Target, L-rhamnose mutarotase from an Acidobacteriota bacterium: MSKTYNIKRFGNVIELKADKLEEYKALHSDSHPGVRHLLTKHNIKNYSIFLHQFDDGKYFLFSYFEYVGLDFDRDMEQLKTDPENQRWWELTDPCQIPLKNRQPDEQWSQMEEVYHND

Starting binder, a 73-residue minibinder: SKAALEARMQRLVQRNNVLDPQKFHLRQAVLSLKQSGGDPAEIARLERELAAVLAEKRRVPAAMRATDAELDQ

The site lies mostly on target loops, around Lys3 to Asn6, Leu70 and Asp71, and Lys100 to Glu112. It also takes in Lys8 on a strand and Asp73 and Arg74 in a helix. The binder meets it with two helices.

All structures and binding outcomes here are computed, and none is measured in a laboratory. Each trial makes a swap in the baseline, the best design so far, which changes only when a variant beats it.

## Trial 1: E6D

Binder Glu6, in helix 1, only grazes target Lys3. Is E6D predicted to strengthen or weaken the complex?

Result: It does neither, and the baseline stays. Asp6 also just brushes Lys3, so shortening the acid probably has little to disturb.

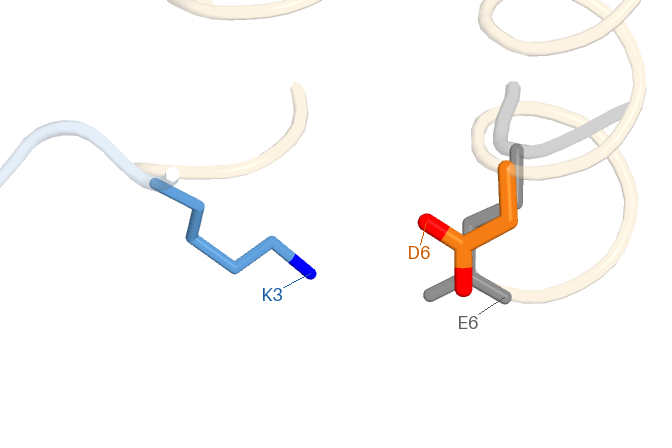
E6D beside target Lys3, with the old side chain gray, the new one orange and target residues blue. These views use one predicted model apiece and draw its polar contacts as dashes; the discussion ignores those that don't recur across predictions.

## Trial 2: D20N

Binder Asp20, in helix 1, rests against target Lys8 and forms a salt bridge with it. Does D20N give better predicted affinity than the baseline?

Result: No, poorer affinity, so Asp20 stays. Neutral Asn20 hardly reaches target Lys8 or Phe10. It likely gives up both charge pairing and packing with no local replacement. New contacts elsewhere, including salt bridges from binder Asp68 and Asp72 to target Lys3, do not compensate.

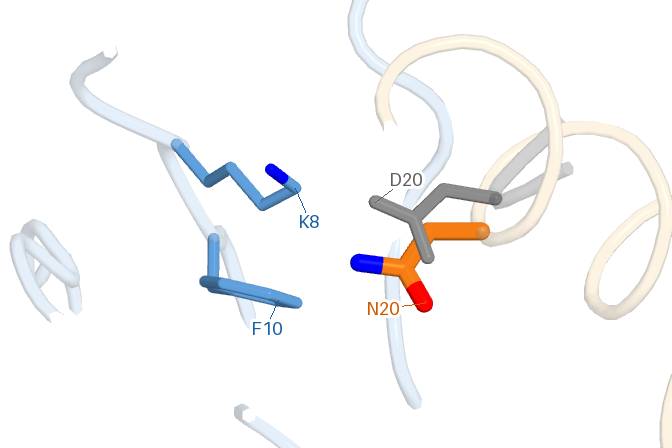
D20N with target Lys8 and Phe10.

## Trial 3: Q35M

Binder Gln35, in helix 1, makes glancing contact with target Lys100 and Asn101. Is the Q35M variant a stronger or weaker binder in the prediction?

Result: Neither, about on par, and it is not kept. Met35 settles against target Asn101, while binder Lys57 loses its salt bridge to target Asp73. A nonpolar side chain may gain little on this polar loop.

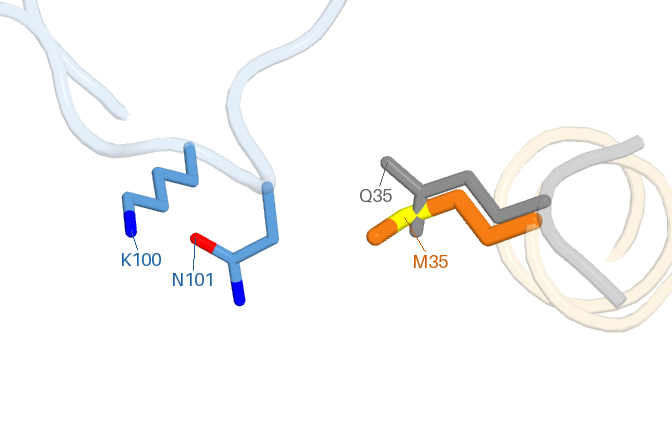
Q35M with target Lys100 and Asn101.

## Trial 4: R27Q

Binder Arg27, in helix 1, lies along target Gln103, makes a backbone hydrogen bond with it, and forms salt bridges with target Asp105 and Glu106. Is R27Q bad news for predicted binding?

Result: Yes, it's bad news, and Arg27 stays. Gln27 retains only the packing with Gln103, and binder Leu31 loses its hold on that residue. A shorter, neutral side chain probably cannot satisfy this acidic loop.

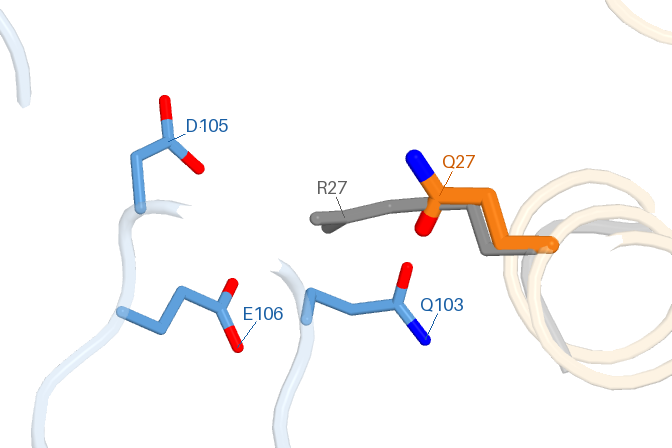
R27Q with target Gln103, Asp105 and Glu106.

## Trial 5: Q28E

Binder Gln28, in helix 1, hydrogen-bonds to target Gln103. Is predicted binding better after Q28E, or not?

Result: Not better; about unchanged, so the baseline stands. Glu28 keeps the hydrogen bond, plausibly because an acid, like an amide, can accept one from glutamine.

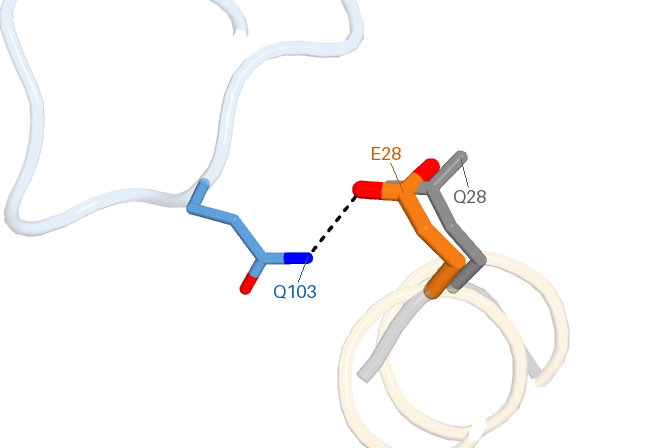
Q28E with target Gln103.

## Trial 6: P61N

Binder Pro61, in helix 2, sits against target Asp71. Would P61N be expected to make the binder better?

Result: Probably, yes, and it becomes the baseline. Asn61 keeps the contact and adds a hydrogen bond to Asp71, which proline cannot donate. That bond is the likely gain, though removing a proline may also ease the helix. Elsewhere, binder Glu6 gains a salt bridge to target Lys3, and binder Lys57 loses its bridge to target Asp73.

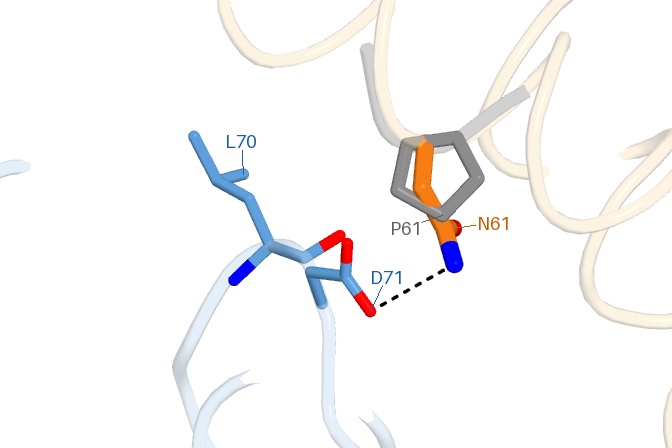
P61N with target Leu70 and Asp71.

## Trial 7: N16Q

Binder Asn16, in helix 1, scarcely meets target Lys8. Does N16Q strengthen or weaken the modelled complex?

Result: It strengthens it, and the baseline now carries P61N/N16Q. Gln16 lies against Lys8 and hydrogen-bonds to the backbone of target Leu70, presumably because an extra methylene brings its amide within reach. Binder Asn17 gains a hydrogen bond to Lys8 too. Binder Lys57 is no longer close to that like charge and pairs again with target Asp73.

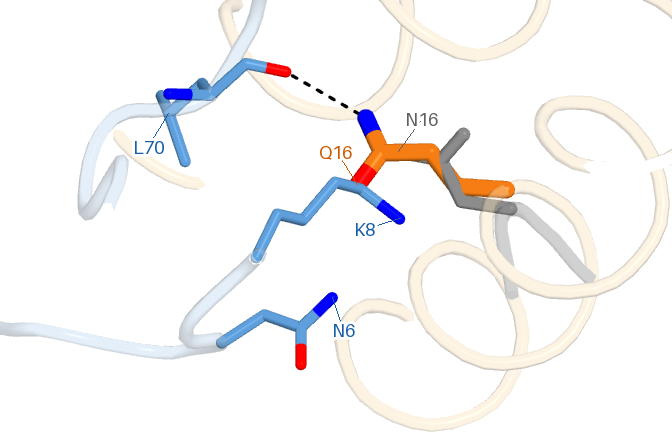
N16Q with target Asn6, Lys8 and Leu70.

## Trial 8: Q14R

Binder Gln14, in helix 1, has no lasting contact with the target. Does Q14R give better predicted affinity than the baseline?

Result: No, about equal affinity, and Gln14 stays. Arg14 finds no steady partner either, so its charge probably lies too far from the target to matter.

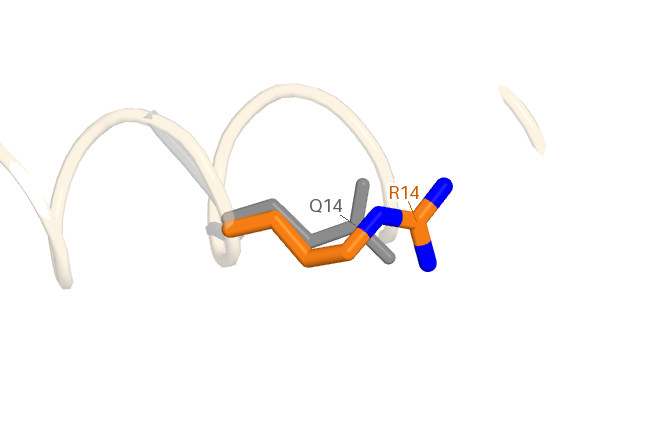
Q14R, with no target residue near enough to be drawn.

## Trial 9: R27Y

Binder Arg27 engages target Gln103 and pairs with target Asp105 and Glu106. Is the R27Y variant predicted to be a stronger or weaker binder?

Result: Much weaker, so Arg27 stays. Tyr27 lies across target Arg102, Gln103 and Pro104 and hydrogen-bonds to the backbone of Arg102 and Gln103. Yet the salt bridges vanish, and binder Gln28 and Leu31 let go of Gln103. Together with R27Q, this suggests that neutral contacts cannot replace a long positive side chain here.

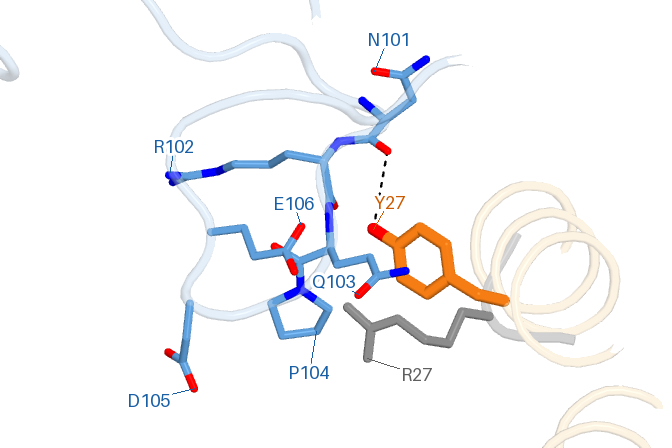
R27Y with the target loop from Asn101 to Glu106.

## Trial 10: D68H

Binder Asp68, in helix 2, hydrogen-bonds to target Tyr5 and touches both that residue and target Leu70. Is D68H bad news for computed binding?

Result: No, neither good nor bad, and it is not kept. His68 still contacts both residues but lacks the hydrogen bond, and binder Asn17 loses its bond to target Lys8. Neither bond appears essential.

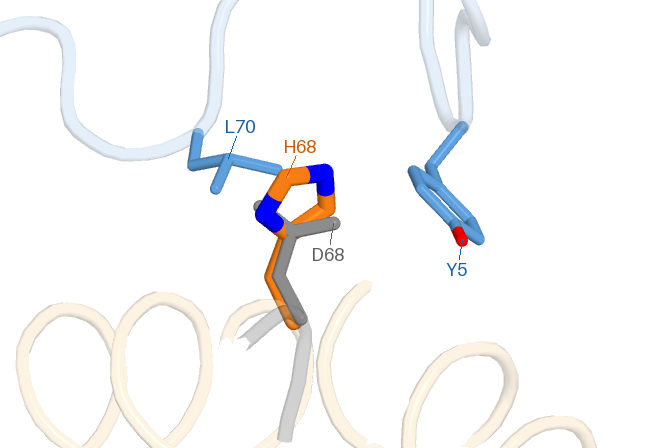
D68H with target Tyr5 and Leu70.

## Trial 11: V13I

Binder Val13, in helix 1, nestles against target Tyr5 and Asn6. Is modelled binding better after V13I, or not?

Result: Not better; about the same, so Val13 stays. Ile13 meets the same residues, suggesting room for an extra methylene but no reward for it.

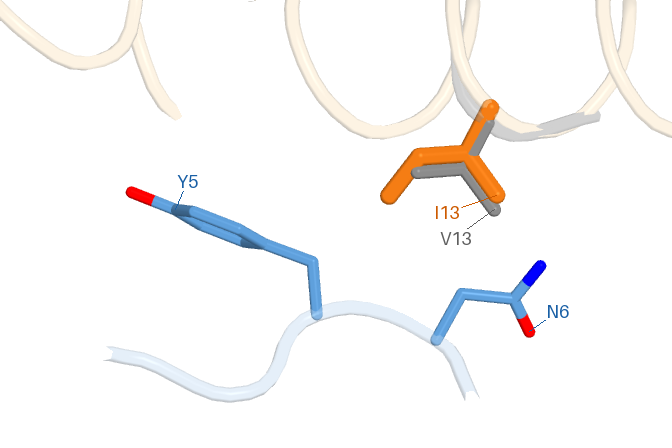
V13I with target Tyr5 and Asn6.

## Trial 12: Q28A

Binder Gln28 makes a hydrogen bond with target Gln103. Would Q28A be expected to improve the binder?

Result: Probably not; it looks unchanged, and the baseline stands. Ala28 loses the bond and only skims Gln103. Since glutamine, glutamate and alanine fare alike, this bond likely contributes little.

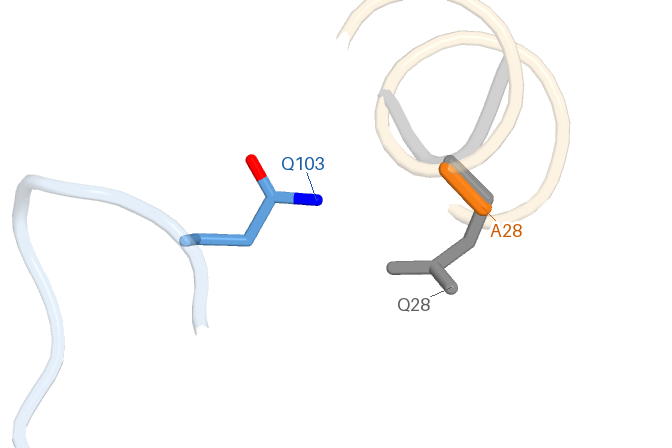
Q28A with target Gln103.

## Trial 13: D20Y

Binder Asp20 leans on target Lys8 and pairs with its charge. Is D20Y predicted to strengthen or weaken the complex?

Result: It does neither, and Asp20 stays. Tyr20 gives up the salt bridge but fits against Lys8 and target Phe72, while binder Arg65 adds packing with target Asp71. The ring's contacts may repay the lost charge, something asparagine could not offer on the earlier baseline.

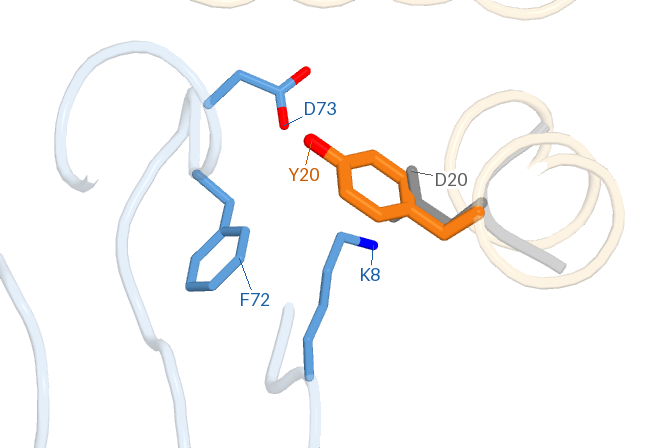
D20Y with target Lys8, Phe72 and Asp73.

## Trial 14: V13F

Binder Val13 is in contact with target Tyr5 and Asn6. Does V13F give better predicted affinity than the baseline?

Result: No, poorer affinity, and it is dropped. Phe13 keeps both contacts and reaches target Leu70, but binder Asp68 loses its hydrogen bond and packing with Tyr5. The ring may crowd a space that accommodates valine or isoleucine.

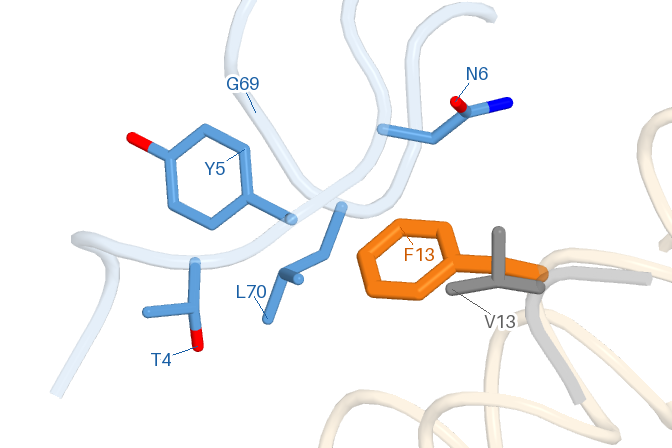
V13F with target Thr4, Tyr5, Asn6, Gly69 and Leu70.

## Trial 15: D68S

Binder Asp68 sits against target Tyr5 and Leu70, with a hydrogen bond to Tyr5. Is the D68S variant a stronger or weaker binder in the model?

Result: Neither, about on par, so the baseline stands. Ser68 retains only a faint contact with Leu70. This position seems to carry little, which also suggests that losing Asp68's contacts does not by itself explain the V13F outcome.

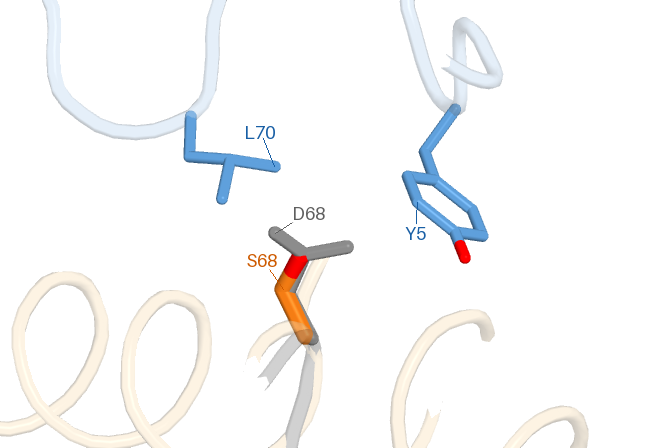
D68S with target Tyr5 and Leu70.

## Trial 16: M9E

Binder Met9, in helix 1, rests against target Tyr5. Is M9E bad news for predicted binding?

Result: Yes, it's bad news, and Met9 stays. Glu9 merely brushes target Ser2, Lys3 and Thr4, and binder Asp68 and Leu71 also lose their packing with Tyr5. Stripping nonpolar cover from that ring is the likely cost. New salt bridges from binder Asp68 and Asp72 to target Lys3 fail to offset it.

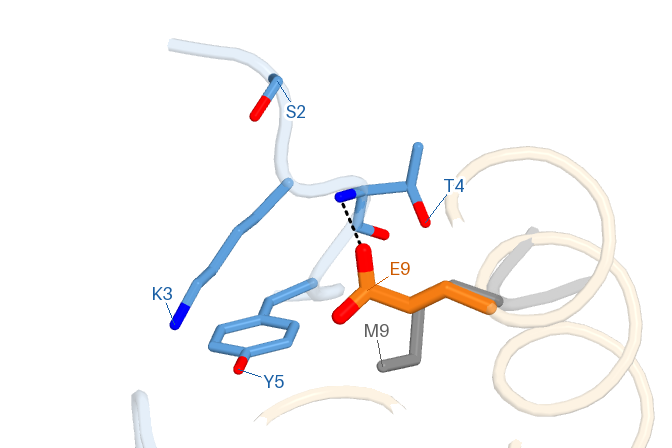
M9E with target Ser2, Lys3, Thr4 and Tyr5.

## Trial 17: E6D

In the current baseline, binder Glu6 forms a salt bridge with target Lys3. Is predicted binding better after E6D on this background, or not?

Result: Not better; about unchanged, and Glu6 stays. The shorter Asp6 loses the bridge and only grazes Lys3. An ion pair near the target's chain end may be too exposed to be worth much.

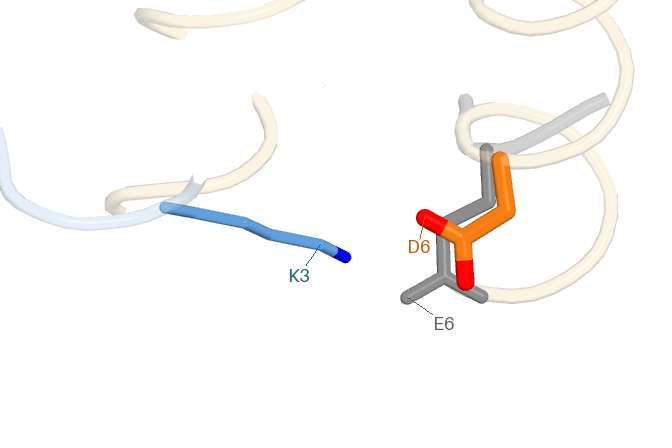
E6D with target Lys3.

## Trial 18: N61M

Binder Asn61 touches target Asp71 and hydrogen-bonds to it. Would N61M be expected to make the binder better?

Result: Probably not; it looks far worse, so Asn61 stays. Met61 lies against target Asp71 and Asp73 without a hydrogen bond. Binder Gln16 loses its contacts with target Lys8 and Leu70, binder Asn17 loses its bond to Lys8, and binder Lys57 again sits near Lys8's like charge. A long nonpolar side chain probably suits this acidic patch poorly and unsettles the neighboring polar network.

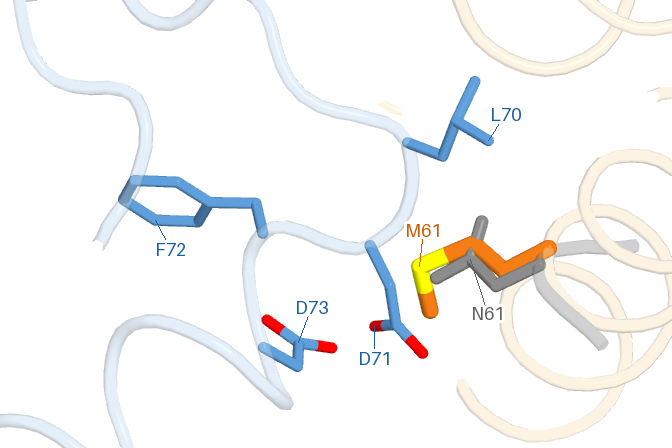
N61M with target Leu70, Asp71, Phe72 and Asp73.

## Trial 19: F24K

Binder Phe24, in helix 1, lies across target Gln110, Met111 and Glu112. Does F24K strengthen or weaken the predicted complex?

Result: It weakens it, and Phe24 stays. Lys24 makes only slight contact with Gln110 and forms no salt bridge with Glu112. Binder Gln28 also loses its bond to target Gln103, but Q28A tolerates that loss, so the missing aromatic surface is the likelier cause.

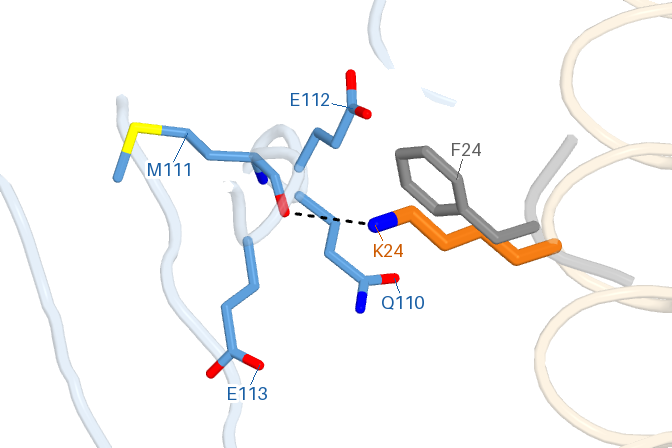
F24K with target Gln110, Met111, Glu112 and Glu113.

## The best design

The best design carries P61N/N16Q. It is predicted to bind far better than the starting binder, with a confidently modelled interface.

Final sequence: SKAALEARMQRLVQRQNVLDPQKFHLRQAVLSLKQSGGDPAEIARLERELAAVLAEKRRVNAAMRATDAELDQ

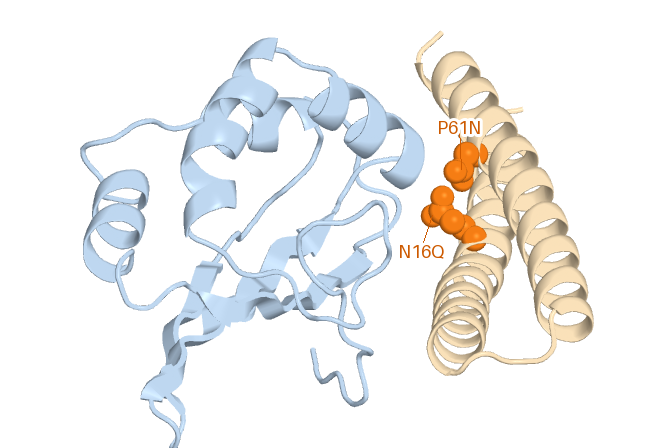
The whole final complex, with the target pale blue, the binder pale orange and the side chains that differ from the start as orange spheres.

## What this target wants

The predictions favor a long positive side chain at binder position 27, where arginine pairs with target Asp105 and Glu106. They favor a compact hydrogen-bond donor at binder position 61, asparagine facing target Asp71, and glutamine at binder position 16 to reach target Lys8 and the Leu70 backbone.

They also favor nonpolar contacts: binder Met9 and a modest branched residue at position 13 around target Tyr5, and binder Phe24 across target Gln110 to Glu112. Binder position 20 can meet target Lys8 with either aspartate's charge or tyrosine's ring. Binder positions 6, 14, 28, 35 and 68 tolerate the swaps tried, without predicted gain.

In the binder, the predictions argue against neutral replacements for Arg27, methionine at 61, asparagine at 20, a bulky ring at 13, and charged replacements for Met9 or Phe24. Extra salt bridges to target Lys3 are not expected to make up for lost contacts with target Tyr5 or Lys8.